The target was Lectin A from Photorhabdus laumondii subsp. laumondii, and the binder was an antibody Fv.

Target sequence: MSDWSGSVPANAENGKSTGLILKQGDTISVVAHGWVKYGRDNVEWAAPDGPVPNNPQPSSIATLVAKIANKKFAIGNGVLHKTVPVDGELILLFNDVPGTFGDNSGEFQVEVIIESRYSPLK

Starting Fv: VH: QVQLVQSGAEVKKPGASVKVSCKASGYTYTNAYDEWVRQAPRQGLEWMGEINFSTGETRLNQKFKDRVTMTRDTSTSTVYMELSSLRSEDTAVYYCARSTATLDMAYWGQGTLVTVSS VL: DIVMTQTPLSLSVTPGQPASISCRSSQSLHHPDRLGLFYWYLHKPGQPPQLLIYEISIRLSGVPDRFSGSGSGTDFTLKISRVEAEDVGVYYCMQDLELPYTFGGGTKVEIK

Predicted complex (target, then binder):
């Protein structure tokens, strides 16, 4: 059972707000799949881990990422049992170069599980 | 395209407060963080703090302790930075900058000169 | 606070010649899960600062390819392969690994 499931459009320059409010110390897992088209004048394909058939540049461009409290985190095809390092809403984003989102299409399907909630000791 | 327009220059005496405004235009983006950065004469850039435009939650540089307050008005797309108990060393150009989903401090206002002199 | 140390403090460059700016952080900017972490800004005379390069080496759209960023850990470099008159200004590195965000002291680039 996921605490959130939804789609992350490749053309959403502001990302996808999940509504999940995380606290430092929470543990989450994320899994993602799907195909998107990206690139302004090229038809290139990406999976959540990045461009297909290979990521020719060792960068986060065209990968699935998370933003929490203005901090960007790698997600790709998924992460398991990750401790949340800062309070904030989980935002999911196709990490394209700004200004190049307009011709992007498709979406990733993403599931998020909150494995545990950190309880404040008072 | 986001543009940030700041309020005009201010001249203040030591001990006073100054409140600088920064209005975003171009379109509404509610997941942004707005940063405040200052530059004293002949100095580099110094980050003062940030505000989550959606929630109003702030994270401040401890150097400024209780002297800085940041607020926002979502209806006017405007953020404010107020610095109290001004000293001569607070003379600087104060910039607002916006962090977007993809970029940190991507858009900058034109700057507001605050001069503190007796 | 993470201290960002830039060298040199200033460069005077013949047009068309290369320039290289170094930035060293007081602690490693490595994090197993974080992206971003390191940025270059240019502050041209009469303009607000502008972002040039994010995530160490990724140029913002519209930034000429004569600008390149590289580095890891504590050592980072901005190179301009052929300096042009429009490149004049003060270059700043910046880290967002932890609060407070901190900038380098700046490197002034001018044409001789």
């Amino acid at each position: 059972m996921s605490d959130w499931s939804g789609s992350v459009p490749a053309n959403a320059e502001n990302g996808k707000s999940t509504g999940l409010i995380l606290k430092q110390g929470d543990t989450i897992s994320v899994v993602a799949h799907g195909w998107v088209k990206y690139g302004r004048d090229n038809v290139e394909w990406a999976a959540p881990d990045g461009p297909v058939p290979n990521n020719p540049q060792p960068s986060s461009i065209a990968t699935l990422v998370a933003k929490i409290a203005n901090k960007k985190f790698a997600i790709g095809n998924g992460v398991l049992h990750k401790t949340v390092p800062v309070d904030g809403e989980l935002i999911l984003l196709f990490n394209d170069v700004p200004g190049t989102f307009g011709d992007n299409s498709g979406e990733f399907q993403v599931e998020v599980i909150i494995e545990s909630r950190y309880s404040p000791l008072k | 395209q986001v543009q940030l327009v700041q309020s005009g220059a201010e001249v203040k005496k030591p001990g006073a407060s100054v409140k600088v405004s920064c209005k975003a235009s171009g379109y509404t983006y509610t997941n942004a963080y707005d940063e405040w950065v200052r530059q004293a004469p002949r100095q580099g850039l110094e980050w003062m703090g940030e505000i989550n435009f959606s929630t109003g939650e702030t994270r401040l540089n401890q150097k400024f302790k209780d002297r800085v307050t940041m607020t926002r008005d979502t209806s006017t797309s405007t953020v404010y930075m107020e610095l109290s108990s001004l000293r001569s060393e607070d003379t600087a150009v104060y910039y607002c900058a916006r962090s977007t989903a993809t970029l940190d401090m991507a858009y900058w206002g034109q700057g507001t000169l605050v001069t503190v002199s007796s | 606070d993470i201290v960002m140390t830039q060298t040199p403090l200033s460069l005077s460059v013949t047009p068309g010649q290369p320039a290289s700016i170094s930035c060293r952080s007081s602690q490693s900017l490595h994090h197993p899960d974080r992206l971003g972490l390191f940025y270059w800004y240019l502050h041209k005379p009469g303009q607000p600062p502008q972002l040039l390069i994010y995530e160490i080496s990724i140029r913002l759209s519209g930034v000429p390819d004569r600008f390149s960023g590289s580095g890891s850990g504590t050592d980072f470099t901005l190179k301009i392969s052929r300096v042009e008159a429009e490149d004049v200004g003060v270059y700043y590195c910046m880290q967002d690994l932890e609060l407070p965000y901190t900038f380098g002291g700046g490197t002034k680039v001018e044409i001789k």

The site combined strands carrying lysines (K67, K71, K72, K82) and hydrophobic side chains (V65, F73, I91, L93) with loops containing N14, N70, P98 and F101. Below, binder residues are marked VH or VL, and unmarked ones are the target's. Numbering is sequential along each chain rather than following an antibody scheme. All structures and changes in binding were computed, and none was checked by experiment. The baseline means the best design so far.

## Design 1: CDR-H3

Our calculations indicated that VH T100L was neutral toward complex formation. Both residues hydrogen-bonded to K67 through the backbone, which probably made that contact tolerant of the swap. The starting Fv remained the baseline.

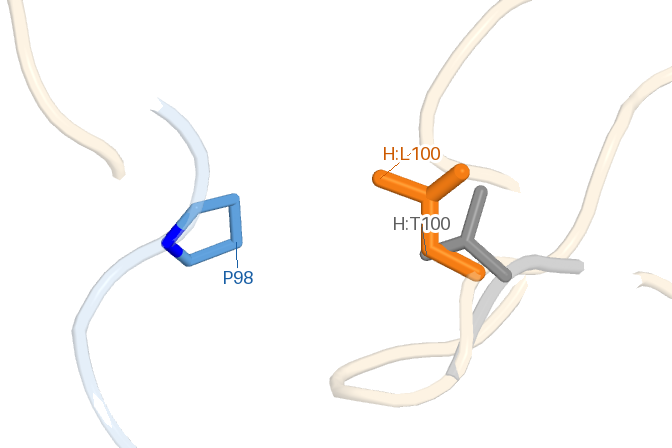
VH T100L beside target P98, with the old side chain gray, the new one orange and the target blue. The close-ups each come from a single predicted structure, whose polar contacts are dashed; the discussion ignores those that don't recur across predictions.

## Design 2: CDR-H1, L1 and L2

The model said VH Y29S + VL R34Q + VL E55L weakened the interface. VH S29 gave up the packing against N14, and VL Q34 kept F73 but lost K71 and the K72 backbone. VL L55 reached I61, but leucine could not replace glutamate's hydrogen bond to S60 or its salt bridge to K72. Any of these losses could have contributed.

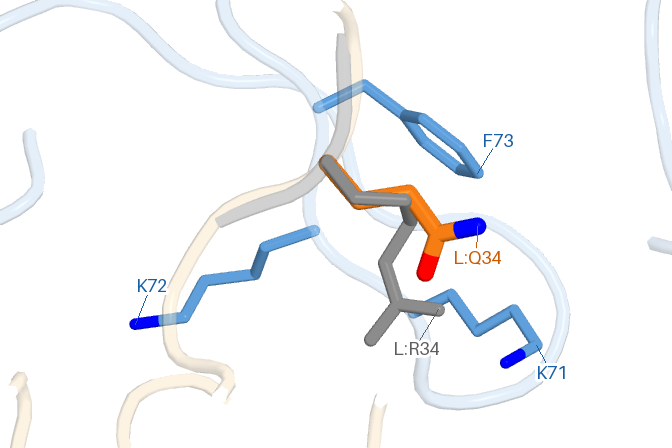
VL R34Q with target K71, K72 and F73.

## Design 3: CDR-H2, L1 and L3

Predicted binding after VH R59Q + VL R34W + VL L35S + VL L97Y was far worse than the baseline's. The complex could not be modelled reliably, so the new contacts were unknown. VL L35 had nestled among S60, V65, K72, F73 and A74, making its replacement by a small polar serine a plausible suspect.

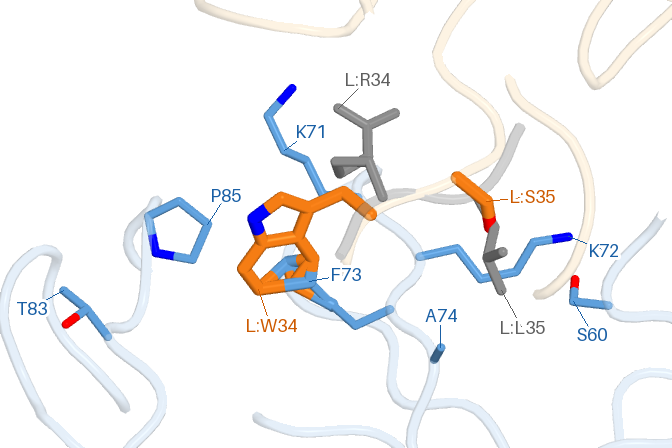
VL L35S and VL R34W near target S60, K71, K72, F73 and A74.

## Design 4: CDR-H1

Our calculations indicated that VH N31H favored complex formation. Histidine preserved asparagine's hydrogen bond to S17 and added packing against I91, although VH T102 lost touch with L93. A polar ring seemed to suit this boundary between polar and hydrophobic surface. This became the baseline.

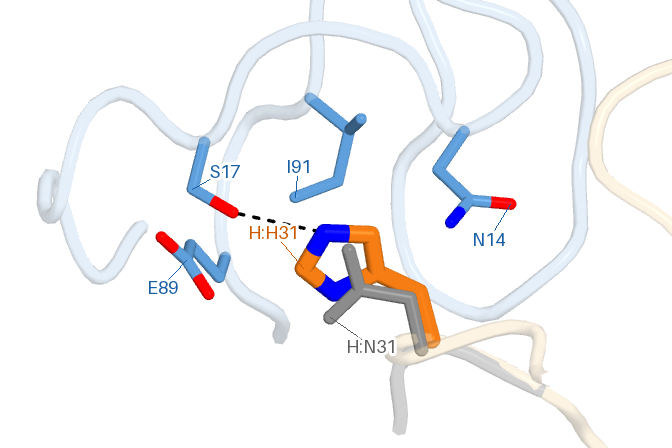
VH N31H with target N14, S17, E89 and I91.

## Design 5: CDR-H1, H3 and L3

In the model, VH H31G + VH Y33F + VH L103A + VL L99Y weakened the interface. VH G31 lost the S17 bond and most of the I91 contact, while VH A103 no longer reached P98. VH F33 stayed against A69 and N70, and VL Y99 gained contact with K71. Trimming the two contacting side chains may have been costly.

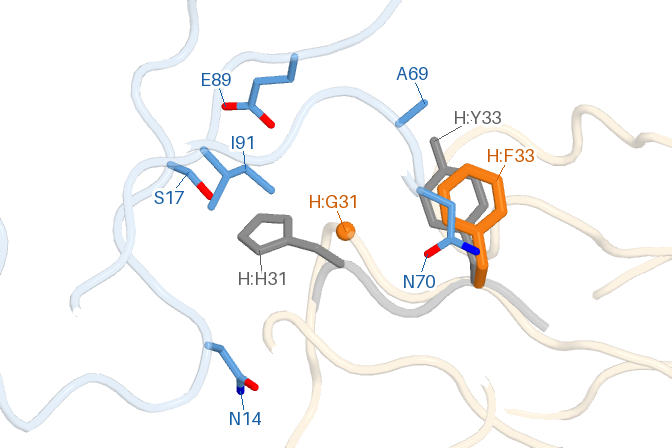
VH Y33F and VH H31G near target S17, A69, N70 and I91.

## Design 6: CDR-H1, L1 and L3

After VH Y33F + VL R34E + VL L99Y, computed binding was worse than the baseline's. VL E34 turned a like-charge encounter with K71 into a salt bridge, but lost arginine's bond to the K72 backbone. VH F33 kept its packing, VL Y99 only grazed K71, and VH Y29 left N14. Better charge pairing was not enough to carry this combination.

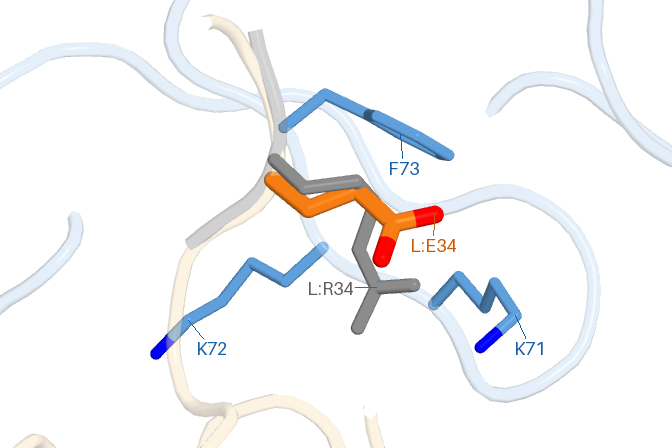
VL R34E with target K71, K72 and F73.

## Design 7: CDR-H1 and H3

By our calculations, VH Y27H + VH H31N + VH T102I was neutral toward complex formation. VH I102 kept threonine's K72 and F101 contacts and added L93, N95 and P98. Meanwhile, VH H27 lost the N14 bond and VH N31 lost I91. The extra packing may have balanced those losses.

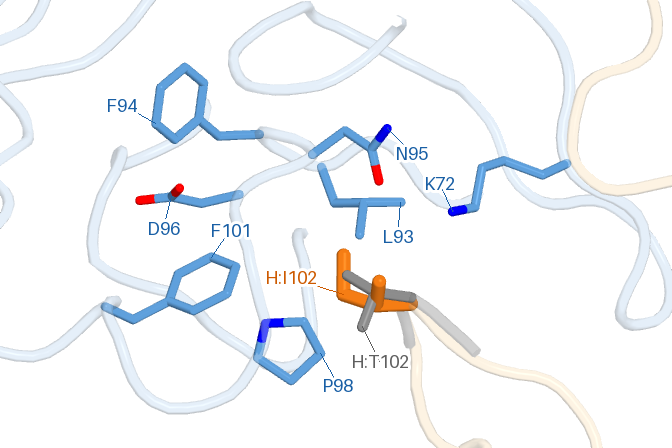
VH T102I among target K72, L93, N95, P98 and F101.

## Design 8: CDR-H1 and H3

The model said VH H31N + VH A101I + VH T102I weakened the interface. VH I101 added packing against K67 and I91, VH I102 added L93 and P98, and VH N31 bonded to E89 instead of S17. Since the neutral design 7 shared two of these mutations, suspicion fell on VH A101I, whose branched side chain may have crowded the loop.

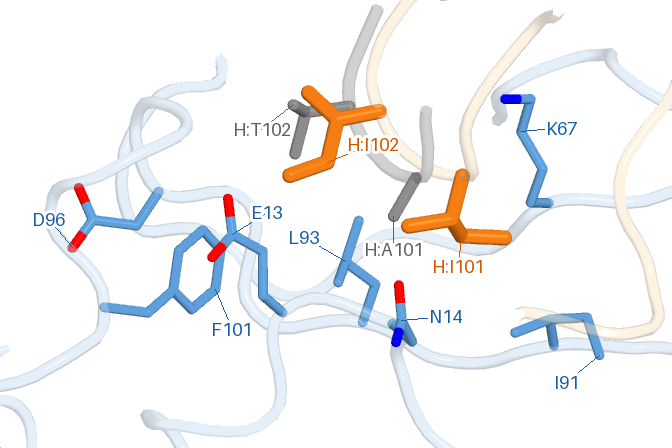
VH T102I and VH A101I near target N14, K67, I91, L93 and F101.

## Design 9: CDR-H1 and H3

Predicted binding after VH H31N + VH T102I + VH L103I + VH D104N was on par with the baseline's. VH I102 again added L93 and P98, while VH N31 swapped the S17 bond for one to the N14 backbone. VH I103 still met P98 and VH N104 still bonded to N70, consistent with conservative replacements.

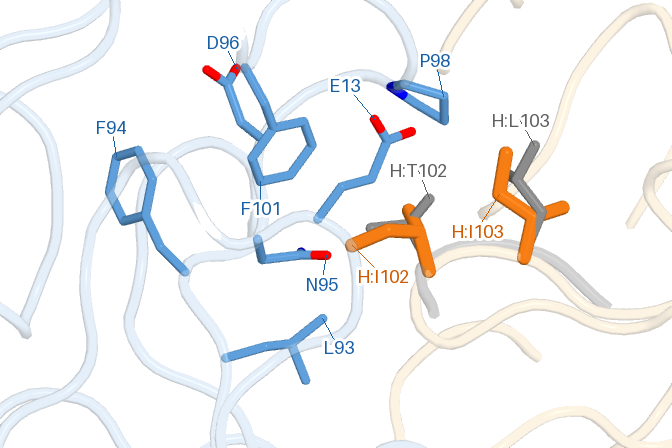
VH T102I and VH L103I near target L93, P98 and F101.

## Design 10: CDR-H1 and H3

Our calculations indicated that VH Y27N + VH E35N + VH S99Q disfavored complex formation. The shorter VH N27 and VH N35 lost their hydrogen bonds to N14 and N70, respectively. VH Q99 retained serine's bond to N70 and also packed against it, apparently without compensating.

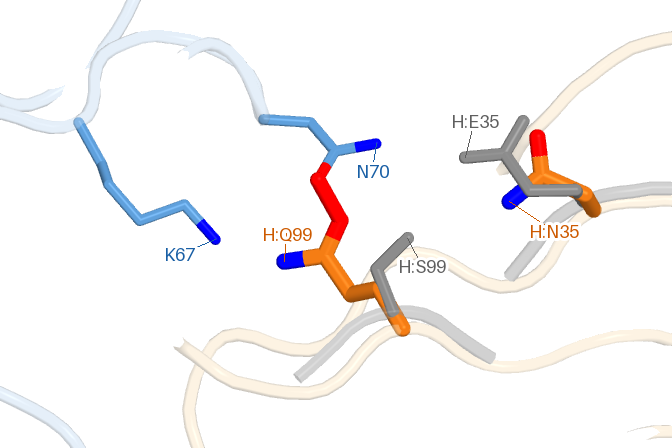
VH S99Q and VH E35N with target K67 and N70.

## Design 11: CDR-H3, L1 and L3

According to the model, VH D104N + VL R34I + VL L97K weakened the interface. VH N104 kept the N70 bond, while VL I34 held F73 but lost K71 and K72. VL K97 gained a backbone bond to K71, though adding positive charge near that lysine may have been unfavorable.

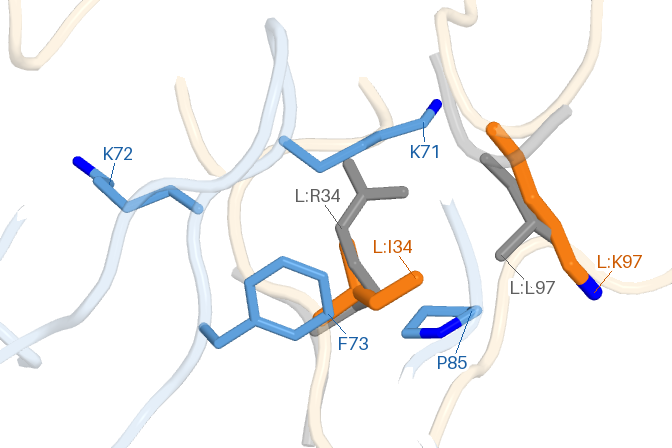
VL R34I and VL L97K with target K71, K72, F73 and P85.

## Design 12: CDR-H1, H3 and L2

After VH T28H + VH A101V + VH T102L + VL E55L, predicted binding was far worse than the baseline's. VH H28 lost the backbone bond to N14, and VL L55 lost the S60 bond. VH V101 added packing against K67, and VH L102 spread onto E13, L93 and P98. Extra hydrophobic bulk seemed a poor exchange for those polar contacts.

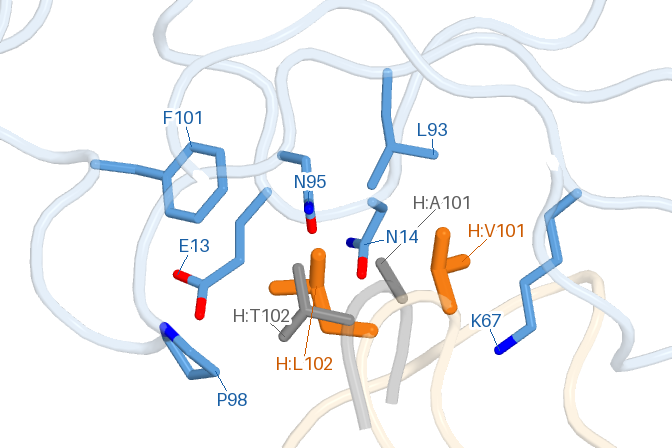
VH T102L and VH A101V near target E13, K67, L93, P98 and F101.

## Design 13: CDR-H1, H3 and L1

Our calculations indicated that VH D34F + VH T100A + VH L103V + VL R34V favored complex formation. VL V34 kept F73, shedding both the K72 bond and the positive charge beside K71. VH A100 traded the K67 bond for packing against P98, which VH V103 also touched. Like the aspartate before it, VH F34 made no lasting target contact, so any effect was probably indirect.

Charge relief may have helped, but designs 6 and 11 also removed that arginine and fared worse. No single mutation could be credited, and all four entered the baseline.

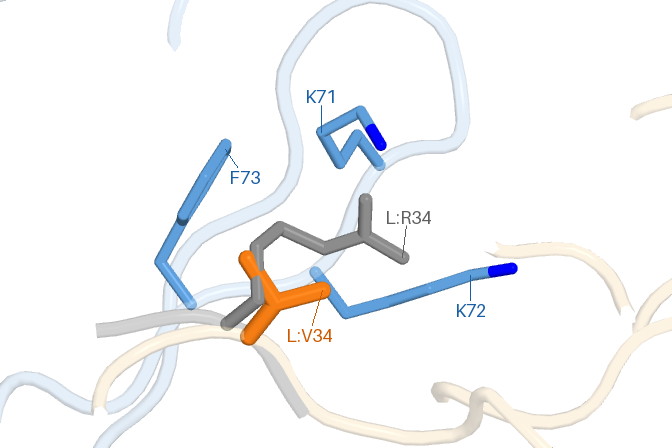
VL R34V with target K71, K72 and F73.

## Design 14: CDR-H3, L1 and L2

The model said VH A100V + VH A101L + VL L35Q + VL S61K greatly weakened the interface. VL Q35 bonded to S60 but lost leucine's packing against V65, K72 and F73. VH L101 gained packing while losing a backbone bond to E13. VH V100 stayed on P98, and VL K61 reached the G99 backbone. Polarity at VL 35 and bulk at VH 101 were the likeliest problems.

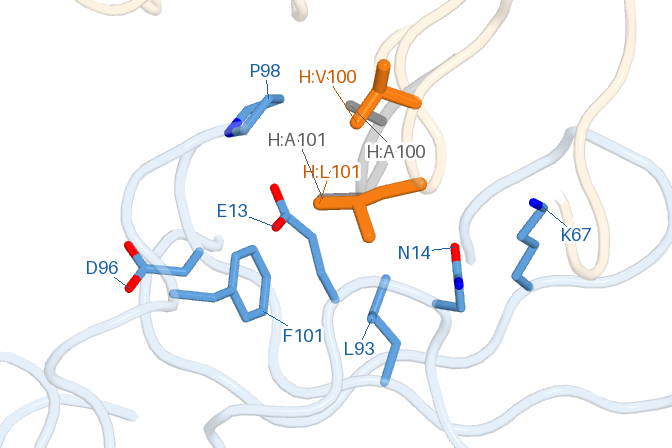
VH A101L and VH A100V near target E13, K67, L93, P98 and F101.

## Design 15: CDR-H1, H3 and L3

Computed binding after VH Y33F + VH D104N + VL L97A was slightly better than the baseline's. VH F33 stayed against A69 and N70 but lost tyrosine's bond to the N70 backbone. VH N104 kept its N70 bond without aspartate's salt bridge to K72, and VL A97 retained the backbone bond to K71. These contacts did not explain the small gain, though bonds regained from VH H31 to S17 and VH T102 to K72 may have contributed. All three mutations were carried forward.

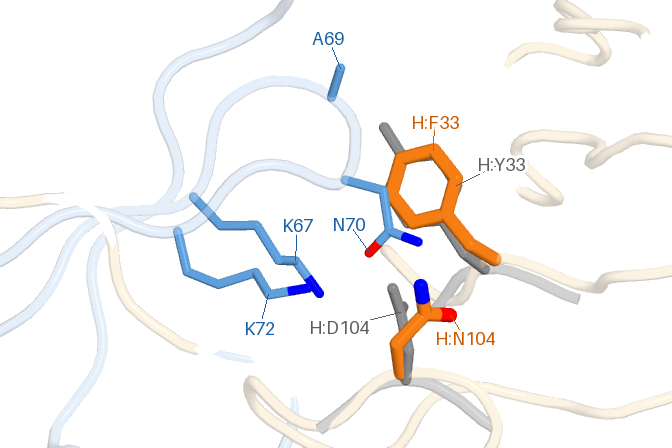
VH Y33F and VH D104N with target K67, A69, N70 and K72.

## Design 16: CDR-H1, L1 and L3

By our calculations, VH Y27N + VL D33W + VL A97E disfavored complex formation. VL W33 added packing against I28, F73 and A74 but sacrificed the salt bridge to K82. VH N27 lost N14, while VL E97 kept the backbone bond to K71. The large ring apparently could not make up for the lost interactions.

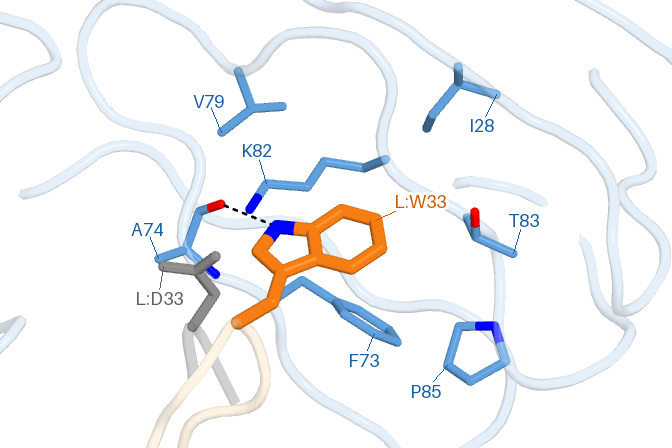
VL D33W near target I28, F73, A74 and K82.

## Design 17: CDR-H2

In the model, VH E50N left the interface about as strong as before. The shorter side chain lost its hydrogen bond to N70, and so did VH E35, while VH R59 gained one. The polar network around N70 seemed able to rearrange. The baseline stayed unchanged.

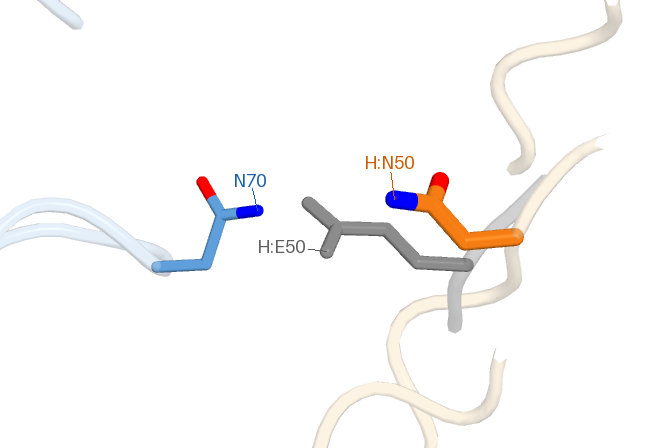
VH E50N beside target N70.

## Design 18: CDR-H3 and L2

Predicted binding after VH A101D + VL E55Q + VL R59A was worse than the baseline's. VH D101 added a bond to the D96 backbone but put a charge against F101, probably at a cost in desolvation. VL Q55 kept S60 and added S59, and VL 59 still only brushed V97. Elsewhere, VH H31 and VH T102 lost hydrogen bonds.

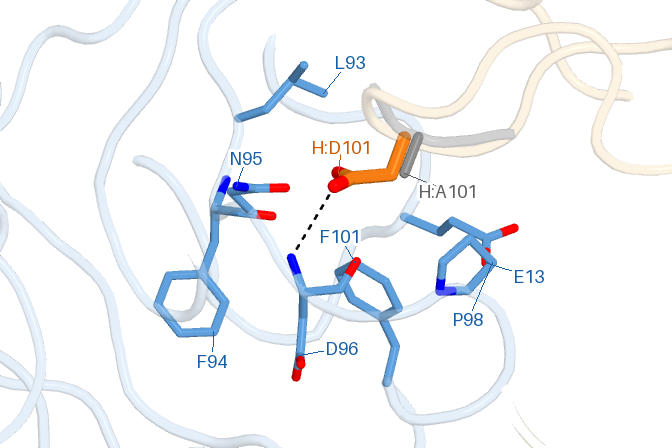
VH A101D near target E13, L93, D96 and F101.

## Design 19: CDR-H3, L1 and L3

Our calculations indicated that VH A100S + VL V34E + VL L99Y was neutral toward complex formation. VH S100 kept P98 and added a backbone bond to K67, and VL E34 kept F73 and formed a salt bridge with K71. VL Y99 found no stable partner. VH H31 lost its bonds to S17 and K67, perhaps cancelling the gains.

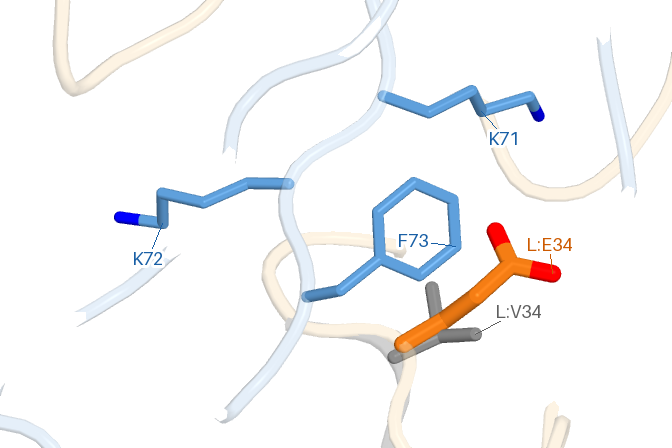
VL V34E with target K71, K72 and F73.

## What the predictions favored

Design 15 was the best overall, with a confidently modelled interface and far better predicted binding than the start. It carried VH N31H + Y33F + D34F + T100A + L103V + D104N and VL R34V + L97A.

Final Fv: VH: QVQLVQSGAEVKKPGASVKVSCKASGYTYTHAFFEWVRQAPRQGLEWMGEINFSTGETRLNQKFKDRVTMTRDTSTSTVYMELSSLRSEDTAVYYCARSAATVNMAYWGQGTLVTVSS VL: DIVMTQTPLSLSVTPGQPASISCRSSQSLHHPDVLGLFYWYLHKPGQPPQLLIYEISIRLSGVPDRFSGSGSGTDFTLKISRVEAEDVGVYYCMQDAELPYTFGGGTKVEIK

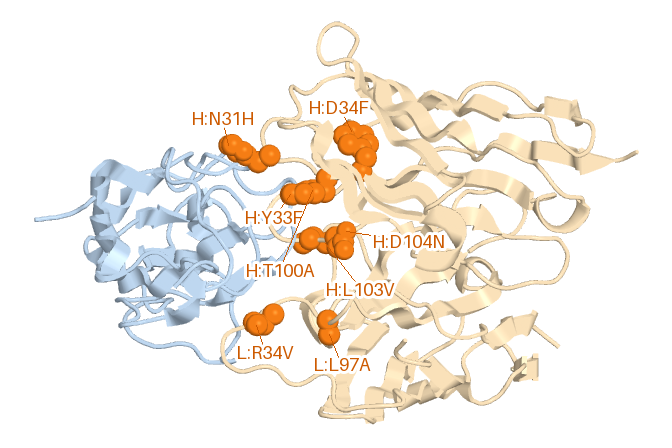
The final complex, with the target pale blue, the binder pale orange and side chains that differ from the start as orange spheres.

On the light chain, the predictions favored leucine at VL 35 against V65 and F73, aspartate at VL 33 opposite K82, and glutamate at VL 55 beside S60. Every design replacing one of these fared worse, though always with other mutations present. At VL 34, valine on F73 served well, and a salt bridge to K71 brought no evident advantage.

On the heavy chain, they favored histidine at VH 31 between S17 and I91, the only gain isolated to one mutation. The best design also had tyrosine at VH 27 on N14, an aromatic ring at VH 33 over A69 and N70, and polar partners for N70 at VH 35, 50 and 104, with some latitude at VH 50. Compact nonpolar residues at VH 100 and 103 met P98, and VH 102 accepted threonine or isoleucine.

The predictions argued against anything bulkier or more charged than alanine at VH 101, polar residues at VL 35, and giving up the light chain's acidic contacts for hydrophobic bulk.